Researcher: An arginine stands among the hydrophobic strand residues of this site on a bacterial DUF2442 domain-containing protein.

The target sequence is: MTRVSSPSPVFVKALENYRLFLRFDNQEERIFDVTPYLKDTFFASLANPVIFNTVKTNGLTVEWMGNIDICPDELYENSKPL

The starting nanobody is: QVQLVESGGGLVRPGGSLRLSCAASGSTYPIDLFGWYRQAPGKQRELVARINIVDTTKYADSVKGRFTISRDNAKNAVYLQMNSLKPEDTAVYYCNAIIVTGTIDTYWGQGTQVTVSS

A model of the two together, with the target as the first chain:
């Protein structure tokens, strides 16, 4: 089964206000707002700046310490283009 | 909320240089994307250069090698160094800023005239 997947992040940087700067493998640059996710117990620890600042790409999406990641489609579709 | 103030425009002879500056006030964060656009009489506004929050730049082909965009996040300012100016560079130059916080908020300056003439 071939599925057209969302572009994958090749670069991520934590910004102020629980935002991420992302560059995707299709060369798009986007801003993703993590704030809406902080209400969910799975993501709640990201409210701690020490944990939030651990974000990195893993070739498919972004992940933080504690095995926390975001669905690749959500990362792309809910980010906003620059 | 965010206000952009351009400066540095003027009249210069061909081959000369100018440095444009734009300061953003009213924002507590660095601007996510700064841009310089220009509009000559009878033409559409066009991108000249842009620089994002991680200093990645893009230039219009017509200015590559002659113009340099830079930013100073401490001052929330963007600059355009314009060298080897040509009459074709004559236009009103506009500062543009984009902040993404839940919506995409776009701000424009009022523009500064650059005239390159013999």
């Amino acid at each position: 089964m071939t599925r057209v997947s969302s572009p994958s992040p090749v670069f991520v940087k934590a910004l102020e206000n629980y935002r991420l700067f992302l560059r995707f493998d299709n060369q798009e640059e986007r801003i993703f707002d993590v704030t809406p996710y902080l209400k969910d117990t799975f993501f709640a620890s990201l409210a701690n700046p020490v944990i939030f600042n651990t974000v990195k790409t893993n070739g498919l999406t972004v992940e933080w310490m504690g095995n926390i990641d975001i669905c690749p489609d959500e990362l792309y579709e809910n980010s906003k283009p620059l | 909320q965010v206000q952009l103030v351009e400066s540095g425009g003027g009249l210069v002879r061909p081959g000369g240089s100018l440095r444009l500056s734009c300061a953003a006030s009213g924002s507590t964060y660095p601007i996510d994307l700064f841009g310089w656009y220009r509009q000559a009489p009878g033409k559409q506004r066009e991108l000249v250069a842009r620089i994002n929050i991680v200093d990645t730049t893009k230039y219009a082909d017509s200015v590559k090698g002659r113009f340099t965009i830079s930013r100073d996040n401490a001052k929330n300012a963007v600059y355009l160094q314009m060298n080897s100016l040509k009459p074709e560079d004559t236009a009103v130059y506009y500062c543009n800023a984009i902040i993404v916080t839940g919506t995409i908020d776009t701000y424009w300056g009022q523009g500064t005239q650059v005239t390159v003439s013999s």

How do they meet?

Modeller: These structures and outcomes are all computed, not measured, and may be mistaken. Numbering is sequential along each chain, with no antibody scheme. That target arginine, Arg19, forms a salt bridge with binder Asp32 in CDR1 and a backbone hydrogen bond with Val100 in CDR3. CDR3 also meets target Ile31, Lys80 and Pro81. In CDR2, Ile53 and Val54 cover target Phe21, while Asn52 and Thr56 hydrogen-bond to target Glu29 and Arg23. Each variant is compared with the reference, the best design so far.

Researcher: What do P30T and I98V do together?

Modeller: The variant ranks higher and becomes the reference. Binder Pro30 only grazes target Glu16, whereas Thr30 makes a backbone hydrogen bond to it, although binder Tyr29 stops resting on that glutamate. Shortening Ile98 removes a faint contact with target Leu82. Replacing proline frees a backbone amide, which may help, but neither mutation is tested alone.

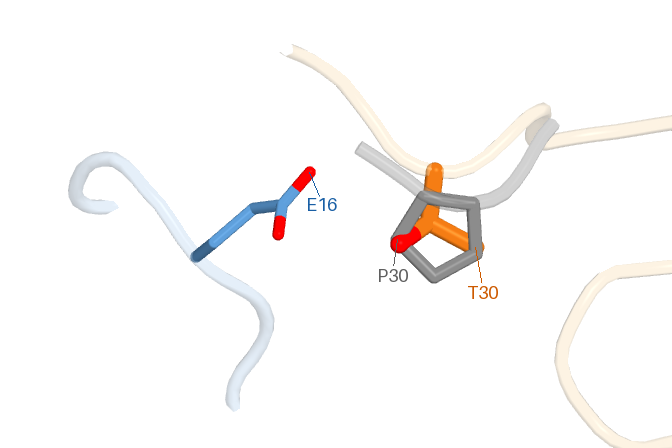
P30T beside target Glu16, with the old side chain gray, the new one orange and target residues blue. The close-ups each come from a single predicted structure, whose polar contacts are dashed; the text goes by what most predictions agree on, which may be fewer bonds.

Researcher: What about Y29A with L33S?

Modeller: It ranks lower. Binder Tyr29 lies against target Asn17, but alanine scarcely reaches it or Glu16. Ser33 keeps leucine's contact with target Leu82, and binder Thr56 gains one with target Glu29. The two smaller side chains probably bury less surface.

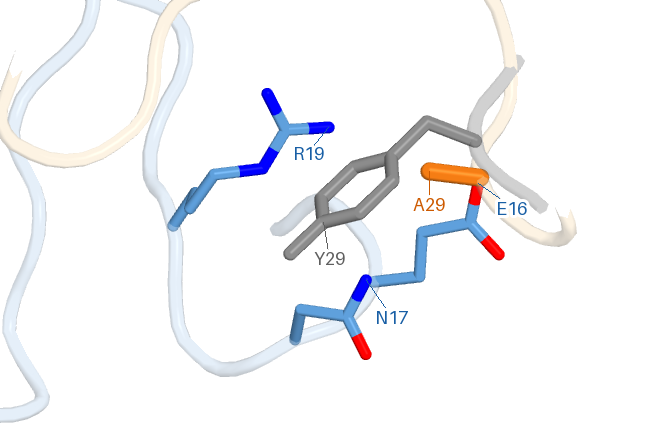
Y29A with target Glu16, Asn17 and Arg19.

Researcher: And D32F alone?

Modeller: That ranks far lower. Binder Asp32 pairs with target Arg19 and touches Ile31, and phenylalanine cannot supply its charge. Losing the salt bridge is a plausible cause, but the variant has no reliable pose from which to read new contacts.

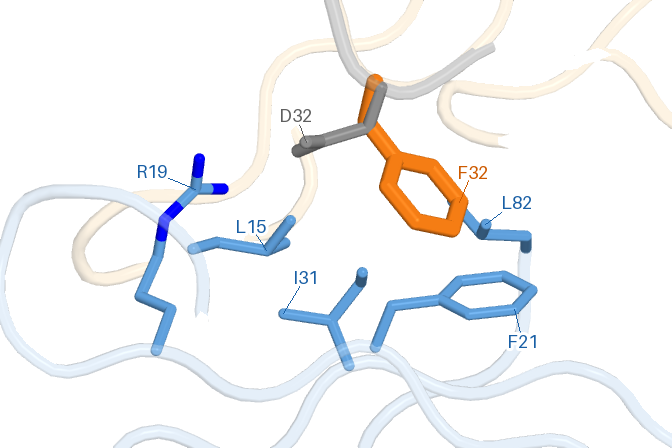
D32F laid onto the reference pose, near target Leu15, Arg19, Phe21, Ile31 and Leu82.

Researcher: How do L33I and V100Y fare?

Modeller: The modelled interaction gets much weaker. Binder Ile33 still meets target Leu82. Tyr100 keeps valine's contacts with target Arg19 and Lys80, but leaves Ile31 for Leu82 and a hydrogen bond to the Pro81 backbone. Binder Ile53 loses target Phe21, and binder Ile104 loses target Lys80. The ring may be too bulky, though its effect is not isolated.

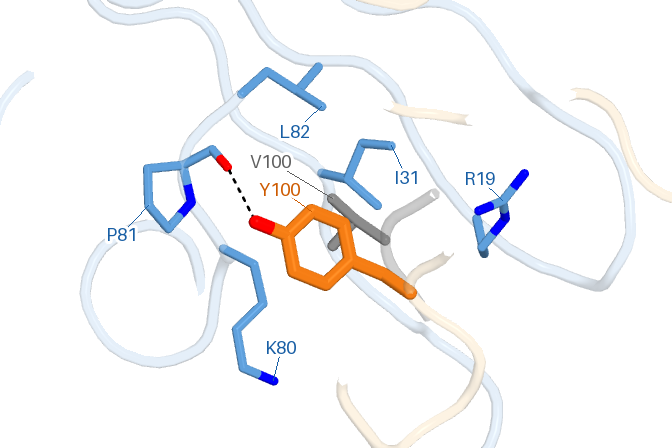
V100Y among target Arg19, Ile31, Lys80, Pro81 and Leu82.

Researcher: What happens with D32V?

Modeller: This ranks far lower. Valine touches target Ile31 and Leu82, but the salt bridge to Arg19 disappears. The binder also loses contacts with target Leu15, Glu16 and Asn17. Gains elsewhere, including a salt bridge from binder Arg50 to target Glu29, do not compensate. Hydrophobic contact seems a poor substitute for pairing with the arginine.

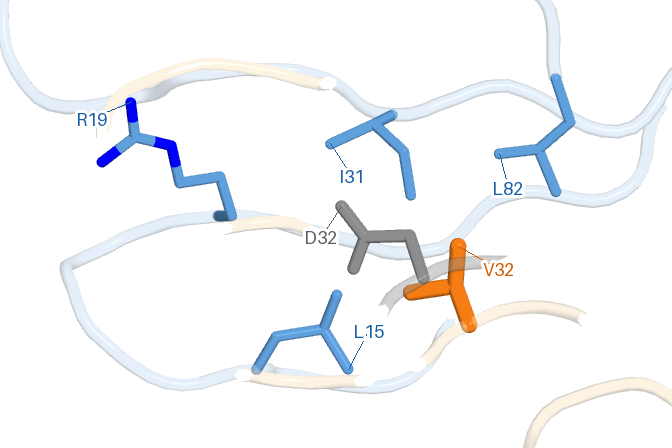
D32V with target Leu15, Arg19, Ile31 and Leu82.

Researcher: And V100E?

Modeller: The modelled interaction weakens. Glutamate retains valine's contacts and adds salt bridges to target Arg19 and Lys80, while binder Thr56 loses its hydrogen bond to target Arg23. The contacts do not readily explain the result. Stripping water from the new charge may cost more than the pairing returns.

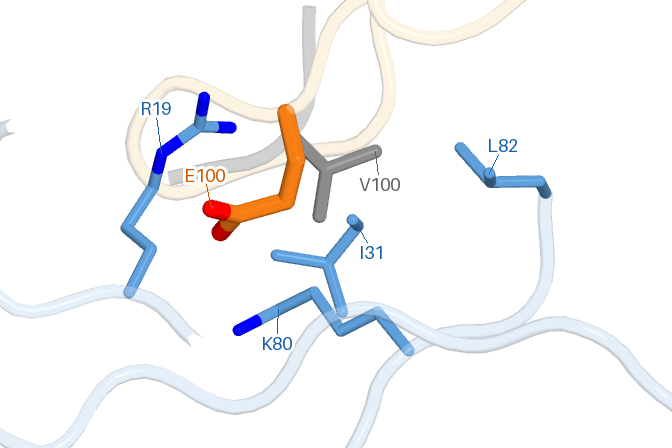
V100E near target Arg19, Ile31, Lys80 and Leu82.

Researcher: Suppose D32Y comes with V100D.

Modeller: The ranking is about level, so the reference stays. Binder Tyr32 gives up the salt bridge and lies against target Leu15, Ile31 and Leu82. Asp100 loses valine's packing and backbone bond but takes over the pairing with target Arg19. This suggests that, in a suitable combination, the arginine's acidic partner can come from another loop.

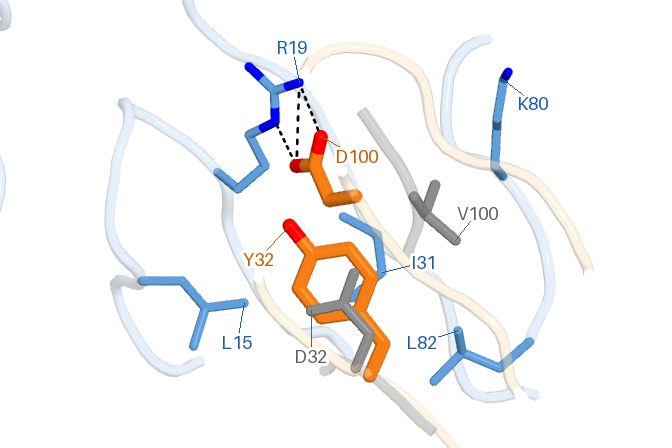
D32Y and V100D with target Leu15, Arg19, Ile31, Lys80 and Leu82.

Researcher: What comes of Y29F plus V54F?

Modeller: A much lower ranking. Binder Phe29 keeps target Asn17 and adds Arg19, and Phe54 reaches beyond target Phe21 to Phe11 and Lys13. However, binder Asn52 and Ile53 both come off Phe21, and binder Thr56 loses its bond to target Arg23. A ring at position 54 may gain its contacts by displacing its neighbours, though either mutation could contribute.

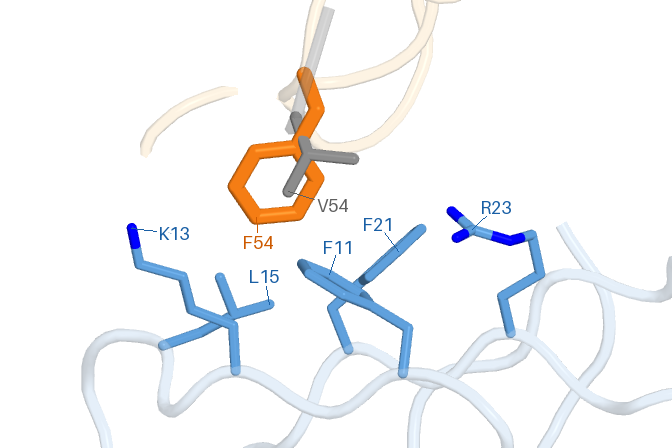
V54F with target Phe11, Lys13, Leu15, Phe21 and Arg23.

Researcher: How does Y29R compare?

Modeller: The modelled interaction is essentially unchanged, and the mutation is not kept. Tyrosine's contact with target Asn17 goes, and the new positive charge sits near target Arg19. A salt bridge appears between binder Arg50 and target Glu29, perhaps offsetting some repulsion.

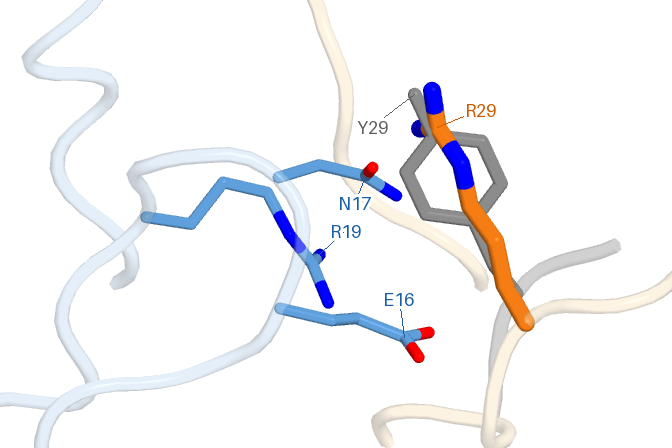
Y29R near target Glu16, Asn17 and Arg19.

Researcher: And Y29D with I104V?

Modeller: It ranks about the same, leaving the reference in place. Binder Asp29 leaves target Asn17 and lies near the similarly charged Glu16. Val104 keeps target Lys80 but, unlike isoleucine, misses Pro81. Binder Arg50 again pairs with target Glu29. Position 29 appears to tolerate either charge.

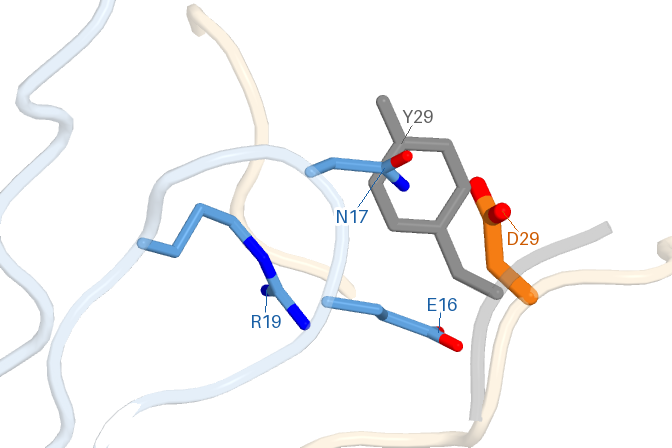
Y29D near target Glu16, Asn17 and Arg19.

Researcher: What does T56W do?

Modeller: The modelled interaction gets stronger, and this variant is the new reference. Threonine's hydrogen bond to target Arg23 gives way to tryptophan lying across Phe11, Phe21 and Arg23. Binder Val54 also gains target Lys13. The broad indole suits aromatic rings and the long arginine side chain, so covering this patch probably outweighs the lost bond.

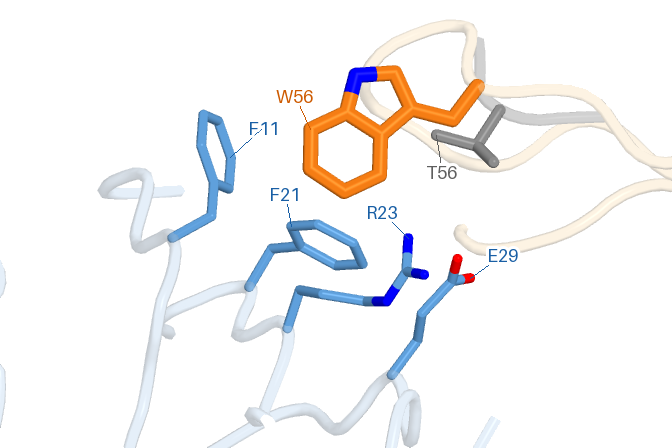
T56W with target Phe11, Phe21, Arg23 and Glu29.

Researcher: What about V54T and V100I?

Modeller: The pair ranks far lower, and the binder adopts a different pose. Val54 covers target Phe11, Lys13 and Phe21, whereas threonine only brushes Arg23. Binder residue 100 leaves target Arg19, Ile31 and Lys80 for Phe21 and a backbone bond to Lys13. Either the added hydroxyl or the extra carbon could upset the fit, and the rearrangement obscures which.

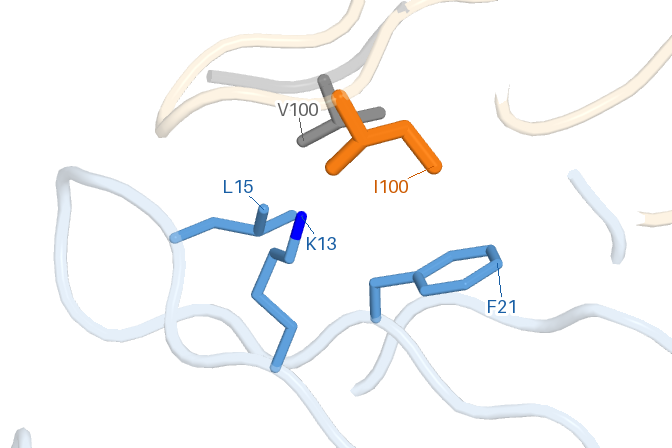
V100I with the old binder laid onto the new pose, near target Lys13, Leu15 and Phe21.

Researcher: And D32E together with V100D?

Modeller: The modelled interaction is much weaker. Binder Glu32 keeps the salt bridge to target Arg19 and touches Leu82. Asp100 trades valine's packing and backbone bond for salt bridges to target Arg19 and Lys80. Binder Leu33, Asn52 and Ile104 lose their contacts with target Leu82, Phe21 and Pro81, respectively. Extra charge pairs apparently cannot replace that close fit, and the two acids may repel each other.

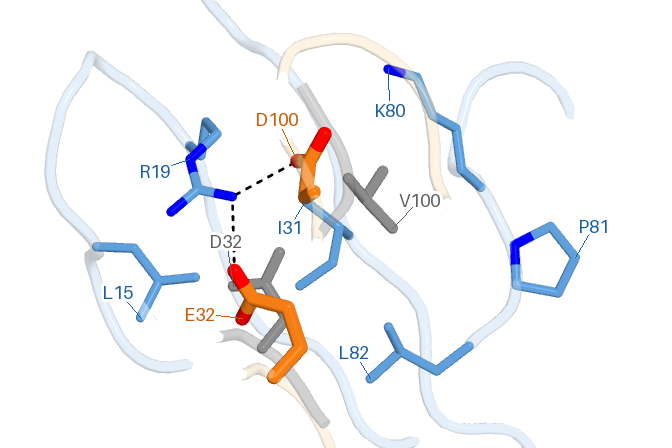
D32E and V100D among target Leu15, Arg19, Ile31, Lys80, Pro81 and Leu82.

Researcher: Where does V98F with G102K land?

Modeller: It ranks lower. Binder Val98 skims target Leu82, while phenylalanine finds no lasting partner. Gly102 only grazes target Lys80 in this reference, and Lys102 makes a backbone hydrogen bond to it, but binder Ile104 loses target Pro81. Added bulk may reshape CDR3, though the contacts leave the cause uncertain.

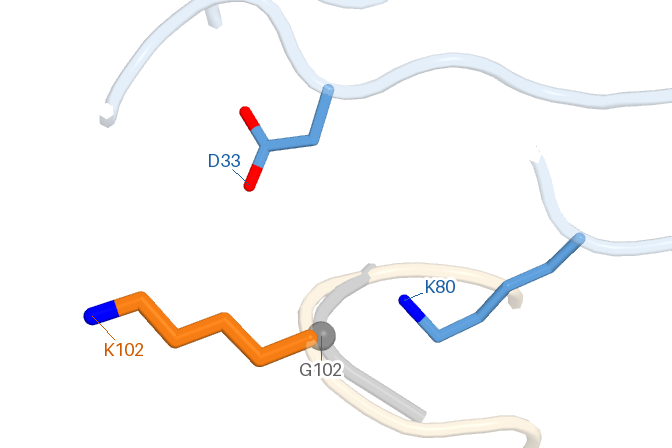
G102K beside target Asp33 and Lys80.

Researcher: What about Y29L and I104K?

Modeller: This variant ranks higher, and both mutations are carried forward. Binder Tyr29, by now against target Asn17 and Arg19, becomes a leucine resting on Glu16. Lys104 exchanges isoleucine's packing against target Lys80 and Pro81 for a hydrogen bond to the Pro81 backbone. Binder Asp32 also regains target Ile31. A backbone carbonyl is a natural partner for lysine, but the gain cannot be assigned to either mutation.

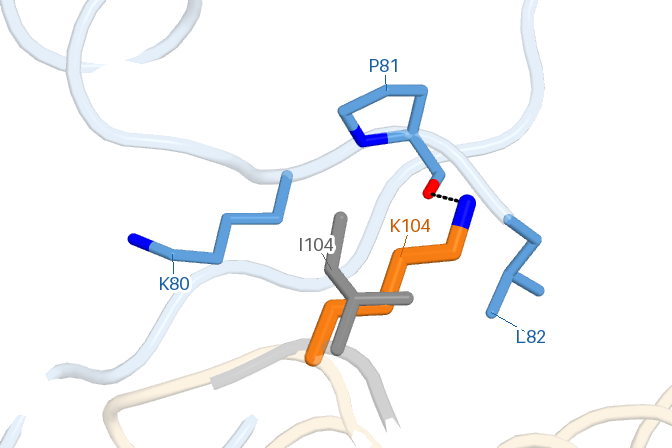
I104K with target Lys80, Pro81 and Leu82.

Researcher: And L29R with W56D?

Modeller: The modelled interaction gets weaker. Binder Arg29 leaves target Glu16 and approaches the like charge of Arg19. Asp56 forms a salt bridge with target Arg23, but sits near the negative Glu29 and surrenders tryptophan's cover of Phe11 and Phe21. Since arginine at position 29 makes little difference in an earlier variant, the change at 56 is the likelier cause.

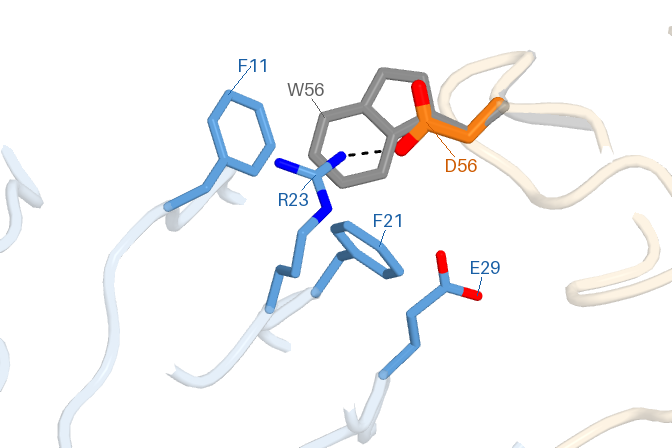
W56D with target Phe11, Phe21, Arg23 and Glu29.

Researcher: Which design is best overall?

Modeller: The one carrying Y29L, P30T, T56W, I98V and I104K. It ranks far higher than the start, and its interface is predicted with confidence.

Its sequence is: QVQLVESGGGLVRPGGSLRLSCAASGSTLTIDLFGWYRQAPGKQRELVARINIVDWTKYADSVKGRFTISRDNAKNAVYLQMNSLKPEDTAVYYCNAVIVTGTKDTYWGQGTQVTVSS

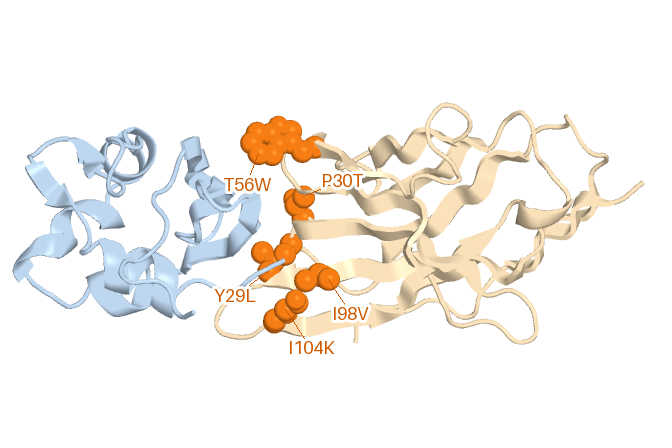
The whole final complex, with the target pale blue, the binder pale orange and side chains that differ from the start as orange spheres.

Researcher: So what does this target want from a binder?

Modeller: The predictions favor one acidic partner for target Arg19, supplied here by binder Asp32, with a compact Val100 against target Ile31 and Lys80. Tyr32 with Asp100 is a comparable alternative. Over the target patch of Phe11, Leu15 and Phe21, they favor a hydrophobic CDR2: Ile53, a small Val54 and a broad Trp56. At the edges, the best design hydrogen-bonds through Thr30 and Lys104 to target Glu16 and Pro81, though neither benefit is isolated, and binder position 29 accepts varied side chains.

They disfavor leaving target Arg19 without an acid, or adding a second acid at binder position 100. Variants with larger hydrophobic residues at 54 or 100, or a polar one at 54, also rank much lower, although each carries another mutation. A new salt bridge or ring contact tends not to pay when neighbouring residues lose their fit.